# Mutating a nanobody against a bacterial CULT domain-containing protein

The starting design is a nanobody that rests its three binding loops (CDRs) and part of its framework against strands and loops of the target, a bacterial CULT domain-containing protein.

Starting nanobody: QVQLQESGGGLVQPGGSLRLSCAASGTIYGLYYMGWYRQAPGKERELVASILKSGYKEYAESVEGRFTISRDNVKNTLYLQMNSLKPEDTAMYYCRDLFTGSWGQGTQVTVSS

Target: MVYRIEVAGAHRHTFANPHGLVFQIGCFSEATGCRGTGPASDDFTWFSGYEWQVGVCARCGIHLGWRFISHRTSFFGLIVDRLRDTSLHPSQQP

Computed backbone of the complex, before any changes:
């Protein structure tokens, strides 16, 4: 179960990492079946004020995106194409 | 295309050790997020160990303390050191590039007296 949110003015964003790989992500306040793993870092963060850690499928371990963490809140930025591949289903915002 | 080839499996007595290797080729992104899975007959594949680019490692509860994942970025090789092997560790072992989802072909580990 996922709950859509807007961060920095939008739910969906397109970003490139430092190696030039481009990701289309959706932002979610909760994402059942996803977890953050490993250390948090602010290196090349896409959202000012947030650190990121790798976000993975809790069942199968595959990379789904990132967990973004600030002193006040956290959210998941999940790669849209991988939500279809892992059978995770976006929920409608209430 | 990432290509992954496992080796180092075999037959070993309980309490023994094996070291699995996974040679990676065809990647332009290096070994960013890698894991070892295993599949026993009649069971689903399960994640046994994973390693991030940072060196952060995770293990399944059933193998923690006995197995060690590592990698050599110069040789583009992922390793699984398996110590204190038990009959329940018998399975086909697979490496996986967890960033791309690509699988290796597998290497058999059999623990039997």
């Amino acid at each position: 179960m996922v709950y859509r949110i807007e961060v920095a003015g939008a739910h969906r964003h397109t970003f490139a990492n430092p190696h030039g790989l481009v990701f289309q992500i959706g932002c979610f306040s909760e994402a059942t079946g996803c977890r953050g793993t490993g250390p948090a870092s602010d290196d090349f963060t896409w959202f000012s004020g947030y650190e990121w850690q790798v976000g993975v499928c809790a069942r199968c371990g595959i990379h789904l995106g990132w967990r973004f963490i600030s002193h006040r809140t956290s959210f998941f930025g999940l790669i849209v194409d991988r939500l279809r591949d892992t059978s995770l289903h976006p929920s409608q915002q209430p | 295309q990432v290509q992954l080839q496992e080796s180092g499996g075999g037959l070993v007595q309980p309490g023994g050790s094996l070291r699995l290797s996974c040679a990676a080729s065809g990647t332009i992104y290096g070994l960013y997020y890698m894991g070892w899975y295993r599949q026993a007959p009649g069971k689903e594949r399960e994640l046994v160990a994973s390693i991030l680019k940072s060196g952060y490692k995770e293990y399944a509860e059933s193998v923690e303390g006995r197995f060690t994942i590592s990698r050599d970025n110069v040789k583009n090789t992922l390793y699984l050191q398996m110590n204190s092997l038990k009959p329940e560790d018998t399975a086909m072992y697979y490496c996986r590039d967890l960033f791309t989802g690509s699988w290796g072909q597998g290497t058999q580990v059999t623990v039997s007296s």

CDR1 lies by target His19, Leu21 and His63, CDR2 covers target Thr37 to Pro39, and CDR3 reaches target Phe23, Ile62 and Arg82. Numbering is sequential along each chain, not by an antibody scheme.

All structures and binding effects here are model predictions, and experiments might disagree. Each round mutates the parent, the best design so far.

## Round 1: p.Leu52Gln

Binder Leu52, in CDR2, rests on target Thr37 and Val54. How does polar glutamine fare there?

It is predicted to impair binding. Gln52 keeps the Val54 contact and hydrogen-bonds to the Thr37 backbone, but CDR1 loses contacts with target His19 and Gly61, which may outweigh the gain.

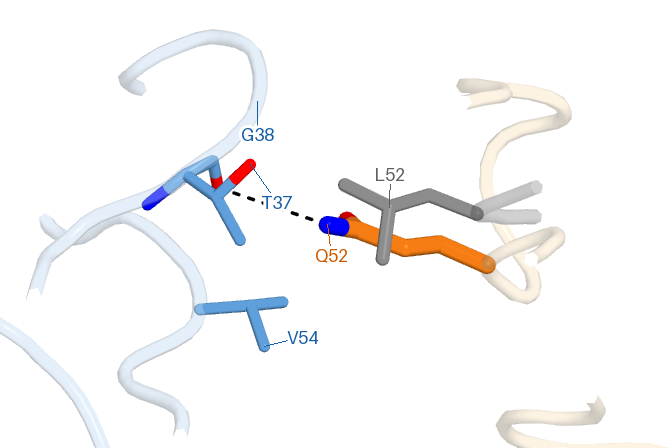
Around p.Leu52Gln, the old side chain is gray, the new one orange, and target Thr37, Gly38 and Val54 blue. Only one of the repeated predictions is pictured each time, with dashes for its possible hydrogen bonds; some don't hold up in repeat predictions, and the text doesn't count them.

## Round 2: p.Leu52Phe/p.Tyr56Gln

Near Leu52, binder Tyr56 covers target Gly38 and Pro39. What if the first gains a ring and the second loses one?

The pair is predicted to diminish binding sharply, and no reliable placement emerges. Crowding at 52 or lost packing at 56 could be responsible.

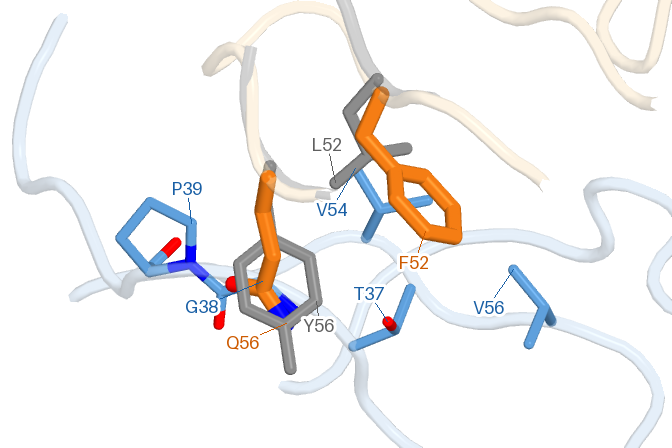
The p.Leu52Phe/p.Tyr56Gln variant is laid onto the parent's pose, by target Thr37, Pro39 and Val54.

## Round 3: p.Arg96Lys

Binder Arg96, in CDR3, only grazes target Cys60 and Ile62. Can lysine, also positive, stand in?

By the model, this variant is far less likely to bind, and its position is uncertain. Arginine's faint contacts do not explain so large an effect.

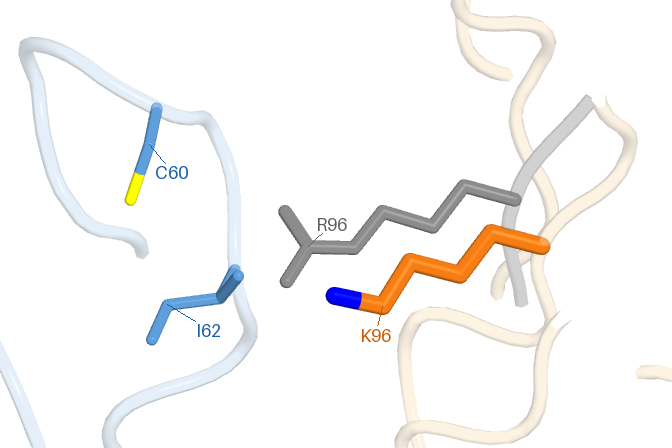
Target Cys60 and Ile62 appear beside p.Arg96Lys.

## Round 4: p.Tyr32Gln/p.Tyr33Arg

In CDR1, Tyr32 touches and hydrogen-bonds to target His19, while Tyr33 lies against target Val56, Gly61 and His63, bonding to the Gly61 backbone. What do flexible polar replacements do?

They are computed to be very unfavorable, leaving no dependable pose. Removing both rings may cost too much packing, though their effects cannot be separated.

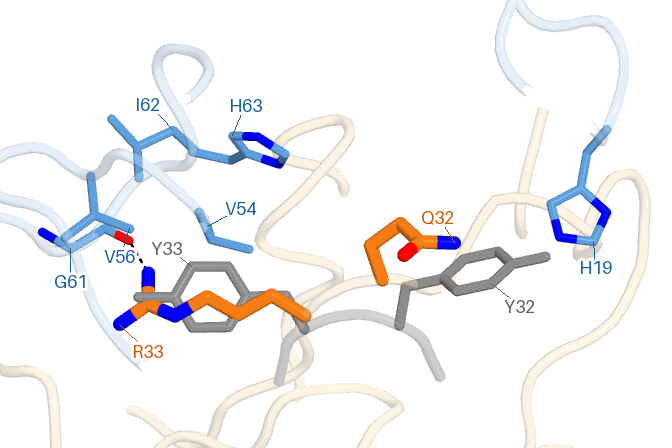
Here p.Tyr32Gln/p.Tyr33Arg is shown with target His19, Val56, Gly61 and His63.

## Round 5: p.Gly101Leu

Binder Gly101, in CDR3, scarcely reaches target Ile62. What happens when it gains a side chain?

Leucine is predicted to improve binding, and this design becomes the parent. Leu101 lies against target Ile62 and Arg82, probably burying surface that glycine leaves open. At target His19, binder Tyr29 takes over from Tyr32.

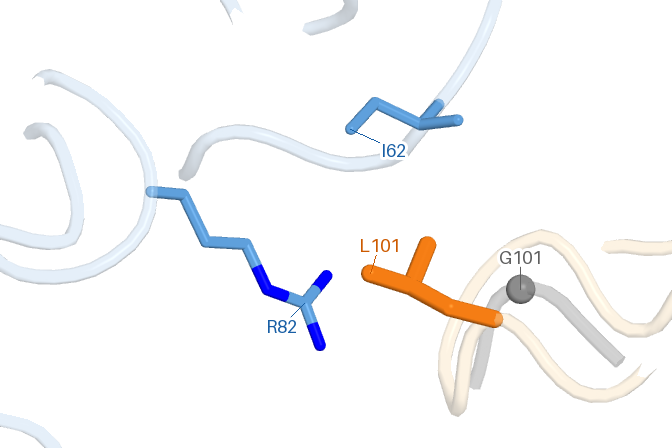
Target Ile62 and Arg82 are drawn with p.Gly101Leu.

## Round 6: p.Leu101Val

Can the shorter valine replace binder Leu101 against target Ile62 and Arg82?

The variant is predicted to bind much more weakly and cannot be placed reliably. Valine branches next to the backbone, so it may strain the loop as well as lack reach.

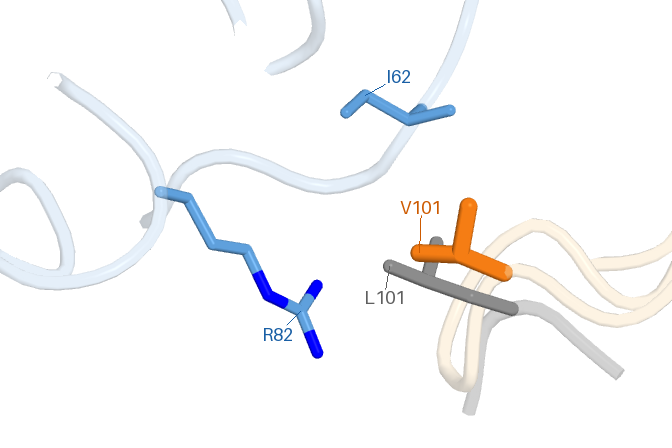
This view shows p.Leu101Val with target Ile62 and Arg82.

## Round 7: p.Tyr33Trp

Binder Tyr33 now touches target Val56 and Gly61 to His63, still bonding to the Gly61 backbone. How does a larger ring fare?

Tryptophan is predicted to impair binding severely, with no clear docking. It may be too bulky for this spot.

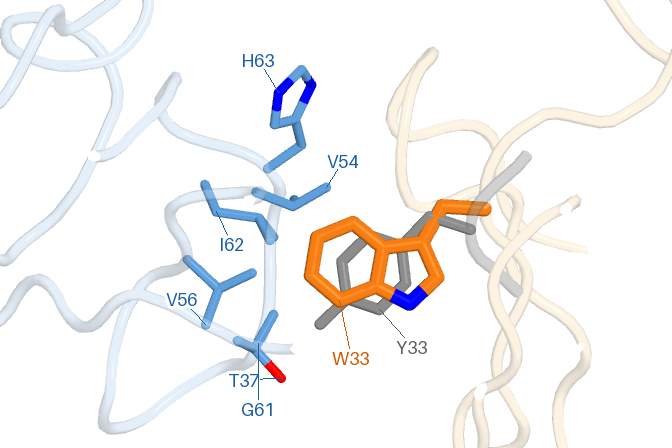
Target Val56, Gly61, Ile62 and His63 accompany p.Tyr33Trp.

## Round 8: p.Tyr33Leu/p.Leu52Gln

What if that same tyrosine becomes leucine while binder Leu52, on target Thr37 and Val54, becomes glutamine?

Together they are predicted to boost binding, and both are carried forward. Leu33 touches target His63, Gln52 bonds to the Thr37 backbone while keeping Val54, and binder Tyr32 regains its bond to target His19. Given round 1, glutamine's value seems to depend on its surroundings, which now include Leu33 and Leu101, or else Leu33 outweighs its cost.

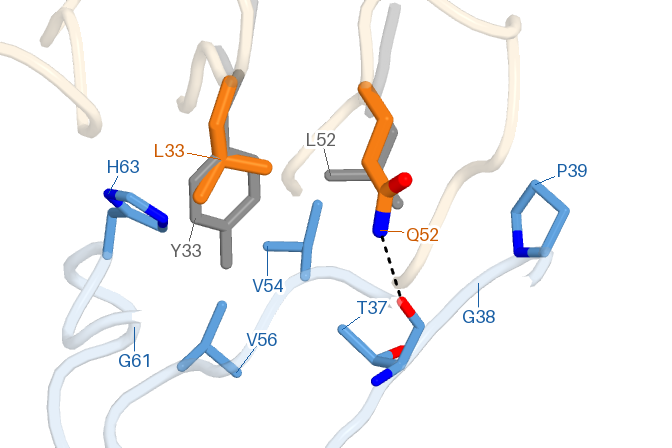
The pair p.Tyr33Leu/p.Leu52Gln appears with target Thr37, Val54 and His63.

## Round 9: p.Tyr32Asp

Binder Tyr32 leans on and hydrogen-bonds to target His19. What does a short acidic residue do there?

Aspartate is computed to be unfavorable. It makes no lasting target contact, so losing the hold on His19 is a plausible cause.

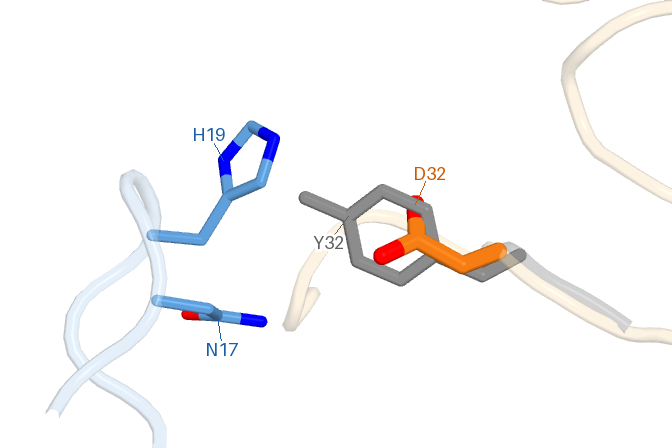
Target Asn17 and His19 are shown with p.Tyr32Asp.

## Round 10: p.Leu98Val

In CDR3, Leu98 touches target Gly61 and Ile62, and its backbone hydrogen-bonds to that of target His63. Does valine suit this position?

The model makes binding far less likely and offers no trustworthy pose. A shorter, beta-branched side chain may lose packing and disturb the backbone pairing.

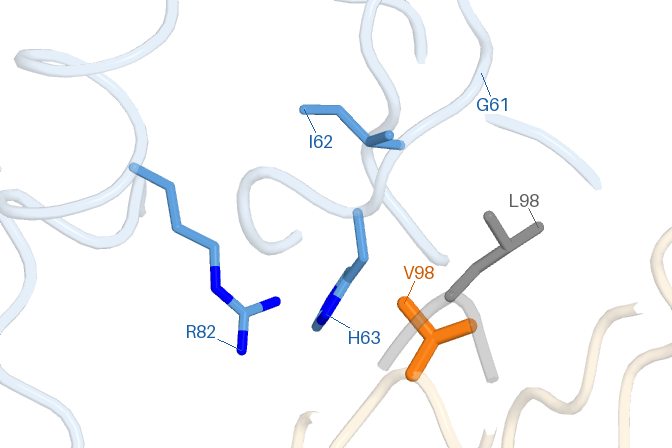
Here p.Leu98Val is drawn with target Gly61, Ile62, His63 and Arg82.

## Round 11: p.Arg96Glu/p.Leu101Thr

Binder Arg96 brushes target Ile62, and Leu101 rests on Ile62 and Arg82. What follows from reversing the charge of one and making the other small and polar?

The combination is predicted to diminish binding greatly. Glu96 forms a salt bridge with target Arg82, but Thr101 has no stable contact, and the nanobody shifts, losing CDR1 contacts with target His19 and Leu21. The bridge apparently cannot offset these losses.

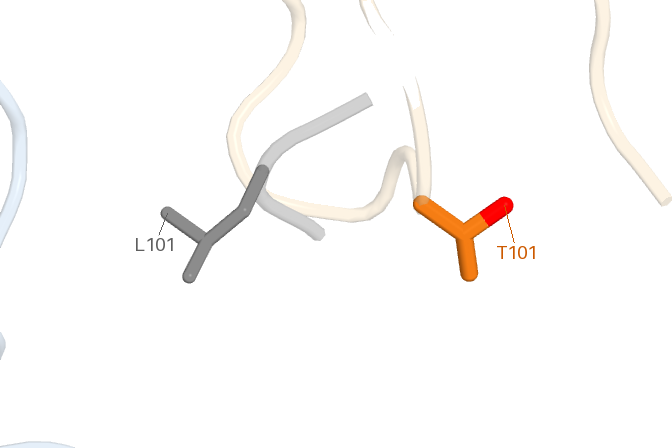
The p.Leu101Thr site is shown with the parent laid onto the new pose and no target residue near enough to draw.

## Round 12: p.Tyr29Trp/p.Leu98Tyr

Binder Tyr29 meets target Leu21, while Leu98 runs along target Gly61 to His63. How do larger aromatics fare at both?

This design is predicted to bind far more weakly. Tyr98 hydrogen-bonds to target Asn17 and Arg82 and touches Leu21, Phe23 and His63, but the backbone pairing with His63 is gone. Trp29 finds no steady partner, and binder Phe99 loses target Phe23, suggesting that Tyr98 competes with its neighbor.

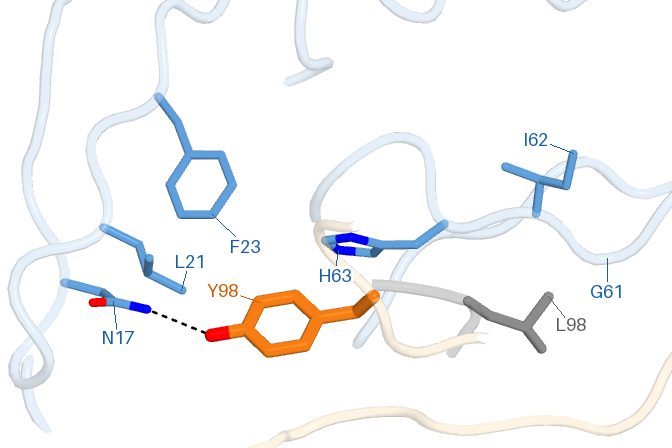
Target Asn17, Leu21, Phe23 and His63 appear with p.Leu98Tyr.

## Round 13: p.Gln52Tyr

Binder Gln52 bonds to the backbone of target Thr37 and touches Val54. Can tyrosine do the same job?

It is computed to be strongly unfavorable. Tyr52 keeps both interactions and adds packing against Thr37, while binder Leu33 loses target His63. The ring may displace CDR1, though the contacts hardly explain the size of the effect.

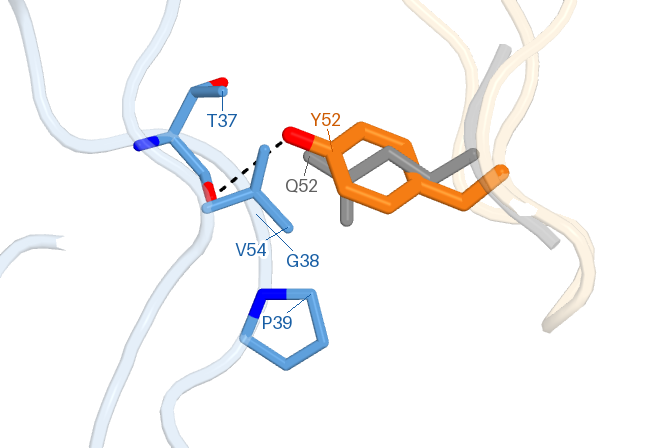
This close-up shows p.Gln52Tyr with target Thr37 and Val54.

## Round 14: p.Tyr56Leu

Binder Tyr56 covers target Gly38 and Pro39. Will an aliphatic side chain serve?

Leucine is predicted to impair binding heavily, and the pose becomes uncertain. A flat ring probably suits this glycine-proline surface, consistent with round 2.

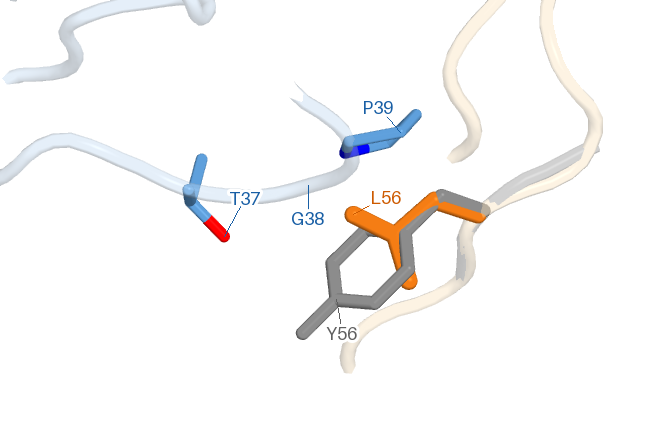
The p.Tyr56Leu variant is laid onto the parent's pose, by target Thr37, Gly38 and Pro39.

## Round 15: p.Tyr32Asp/p.Arg96Ala

Binder Tyr32 holds target His19, and Arg96 skims target Ile62. What if both are shortened?

The variant is predicted to bind more tightly and becomes the parent. Asp32 only grazes target Asn17 and His19, and Ala96 has no persistent contact. Binder Leu98 trades packing on target Gly61 and Ile62 for a backbone bond to Arg82, binder Thr100 gains target Leu21, and Leu33 leaves target His63.

Since Asp32 alone is computed to be unfavorable in the same parent, Ala96 appears to make the difference, perhaps by letting CDR3 resettle. It is untested without Asp32.

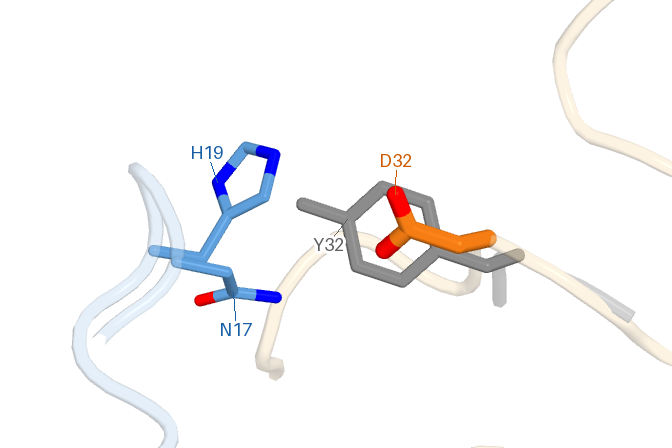
Here p.Tyr32Asp appears with target Asn17 and His19.

## Round 16: p.Phe99Asp

In CDR3, Phe99 sits among target Leu21, His63 and Trp66, with its backbone bonded to target Arg82. How does an acid fare here?

By the model, binding is much less likely. Asp99 keeps only the backbone bond, and a small charged group probably suits this largely nonpolar patch poorly.

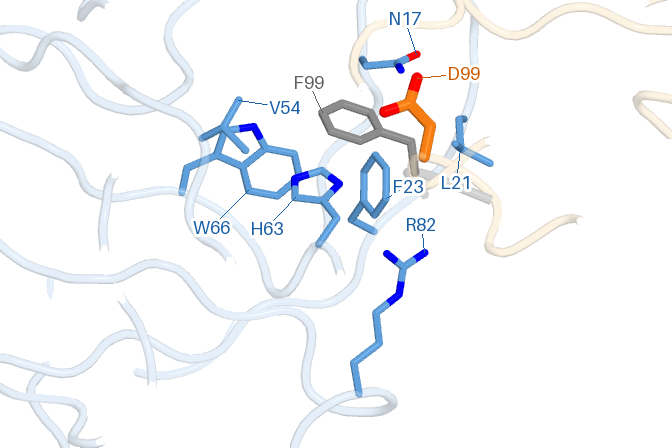
Target Leu21, His63, Trp66 and Arg82 are drawn with p.Phe99Asp.

## The resulting design: p.Tyr32Asp/p.Tyr33Leu/p.Leu52Gln/p.Arg96Ala/p.Gly101Leu

The best design comes from round 15 and is predicted to bind far more tightly than the start, with a confidently modelled interface.

Final nanobody: QVQLQESGGGLVQPGGSLRLSCAASGTIYGLDLMGWYRQAPGKERELVASIQKSGYKEYAESVEGRFTISRDNVKNTLYLQMNSLKPEDTAMYYCADLFTLSWGQGTQVTVSS

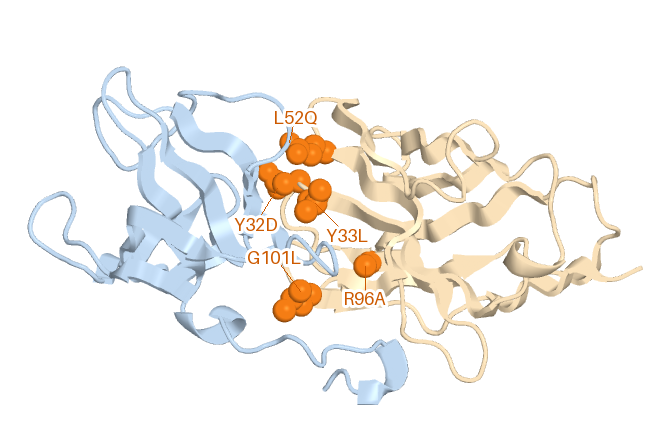
The whole complex shows the target in pale blue, the binder in pale orange and the mutated side chains as orange spheres.

## What this target wants from a binder

The predictions favor aromatic rings at binder 56, over target Gly38 and Pro39, and at 99, against target Leu21, His63 and Trp66. They favor leucine at 98 and 101, beside target Arg82. Binder Leu33 with Gln52, and Asp32 with Ala96, are supported only as pairs.

The modelled interface also uses binder Tyr29 and Thr100 on target Leu21, and acidic Glu58 against target Arg35. From the framework, Tyr37 bonds to the backbone of target Cys60, while Arg45 and Trp103 meet target Pro90.

The predictions argue against tryptophan at binder 33, aromatics at 52, lysine at 96, valine at 98 or 101, and aspartate at 99. They reward the fit of the whole interface, which an extra hydrogen bond or salt bridge does not guarantee.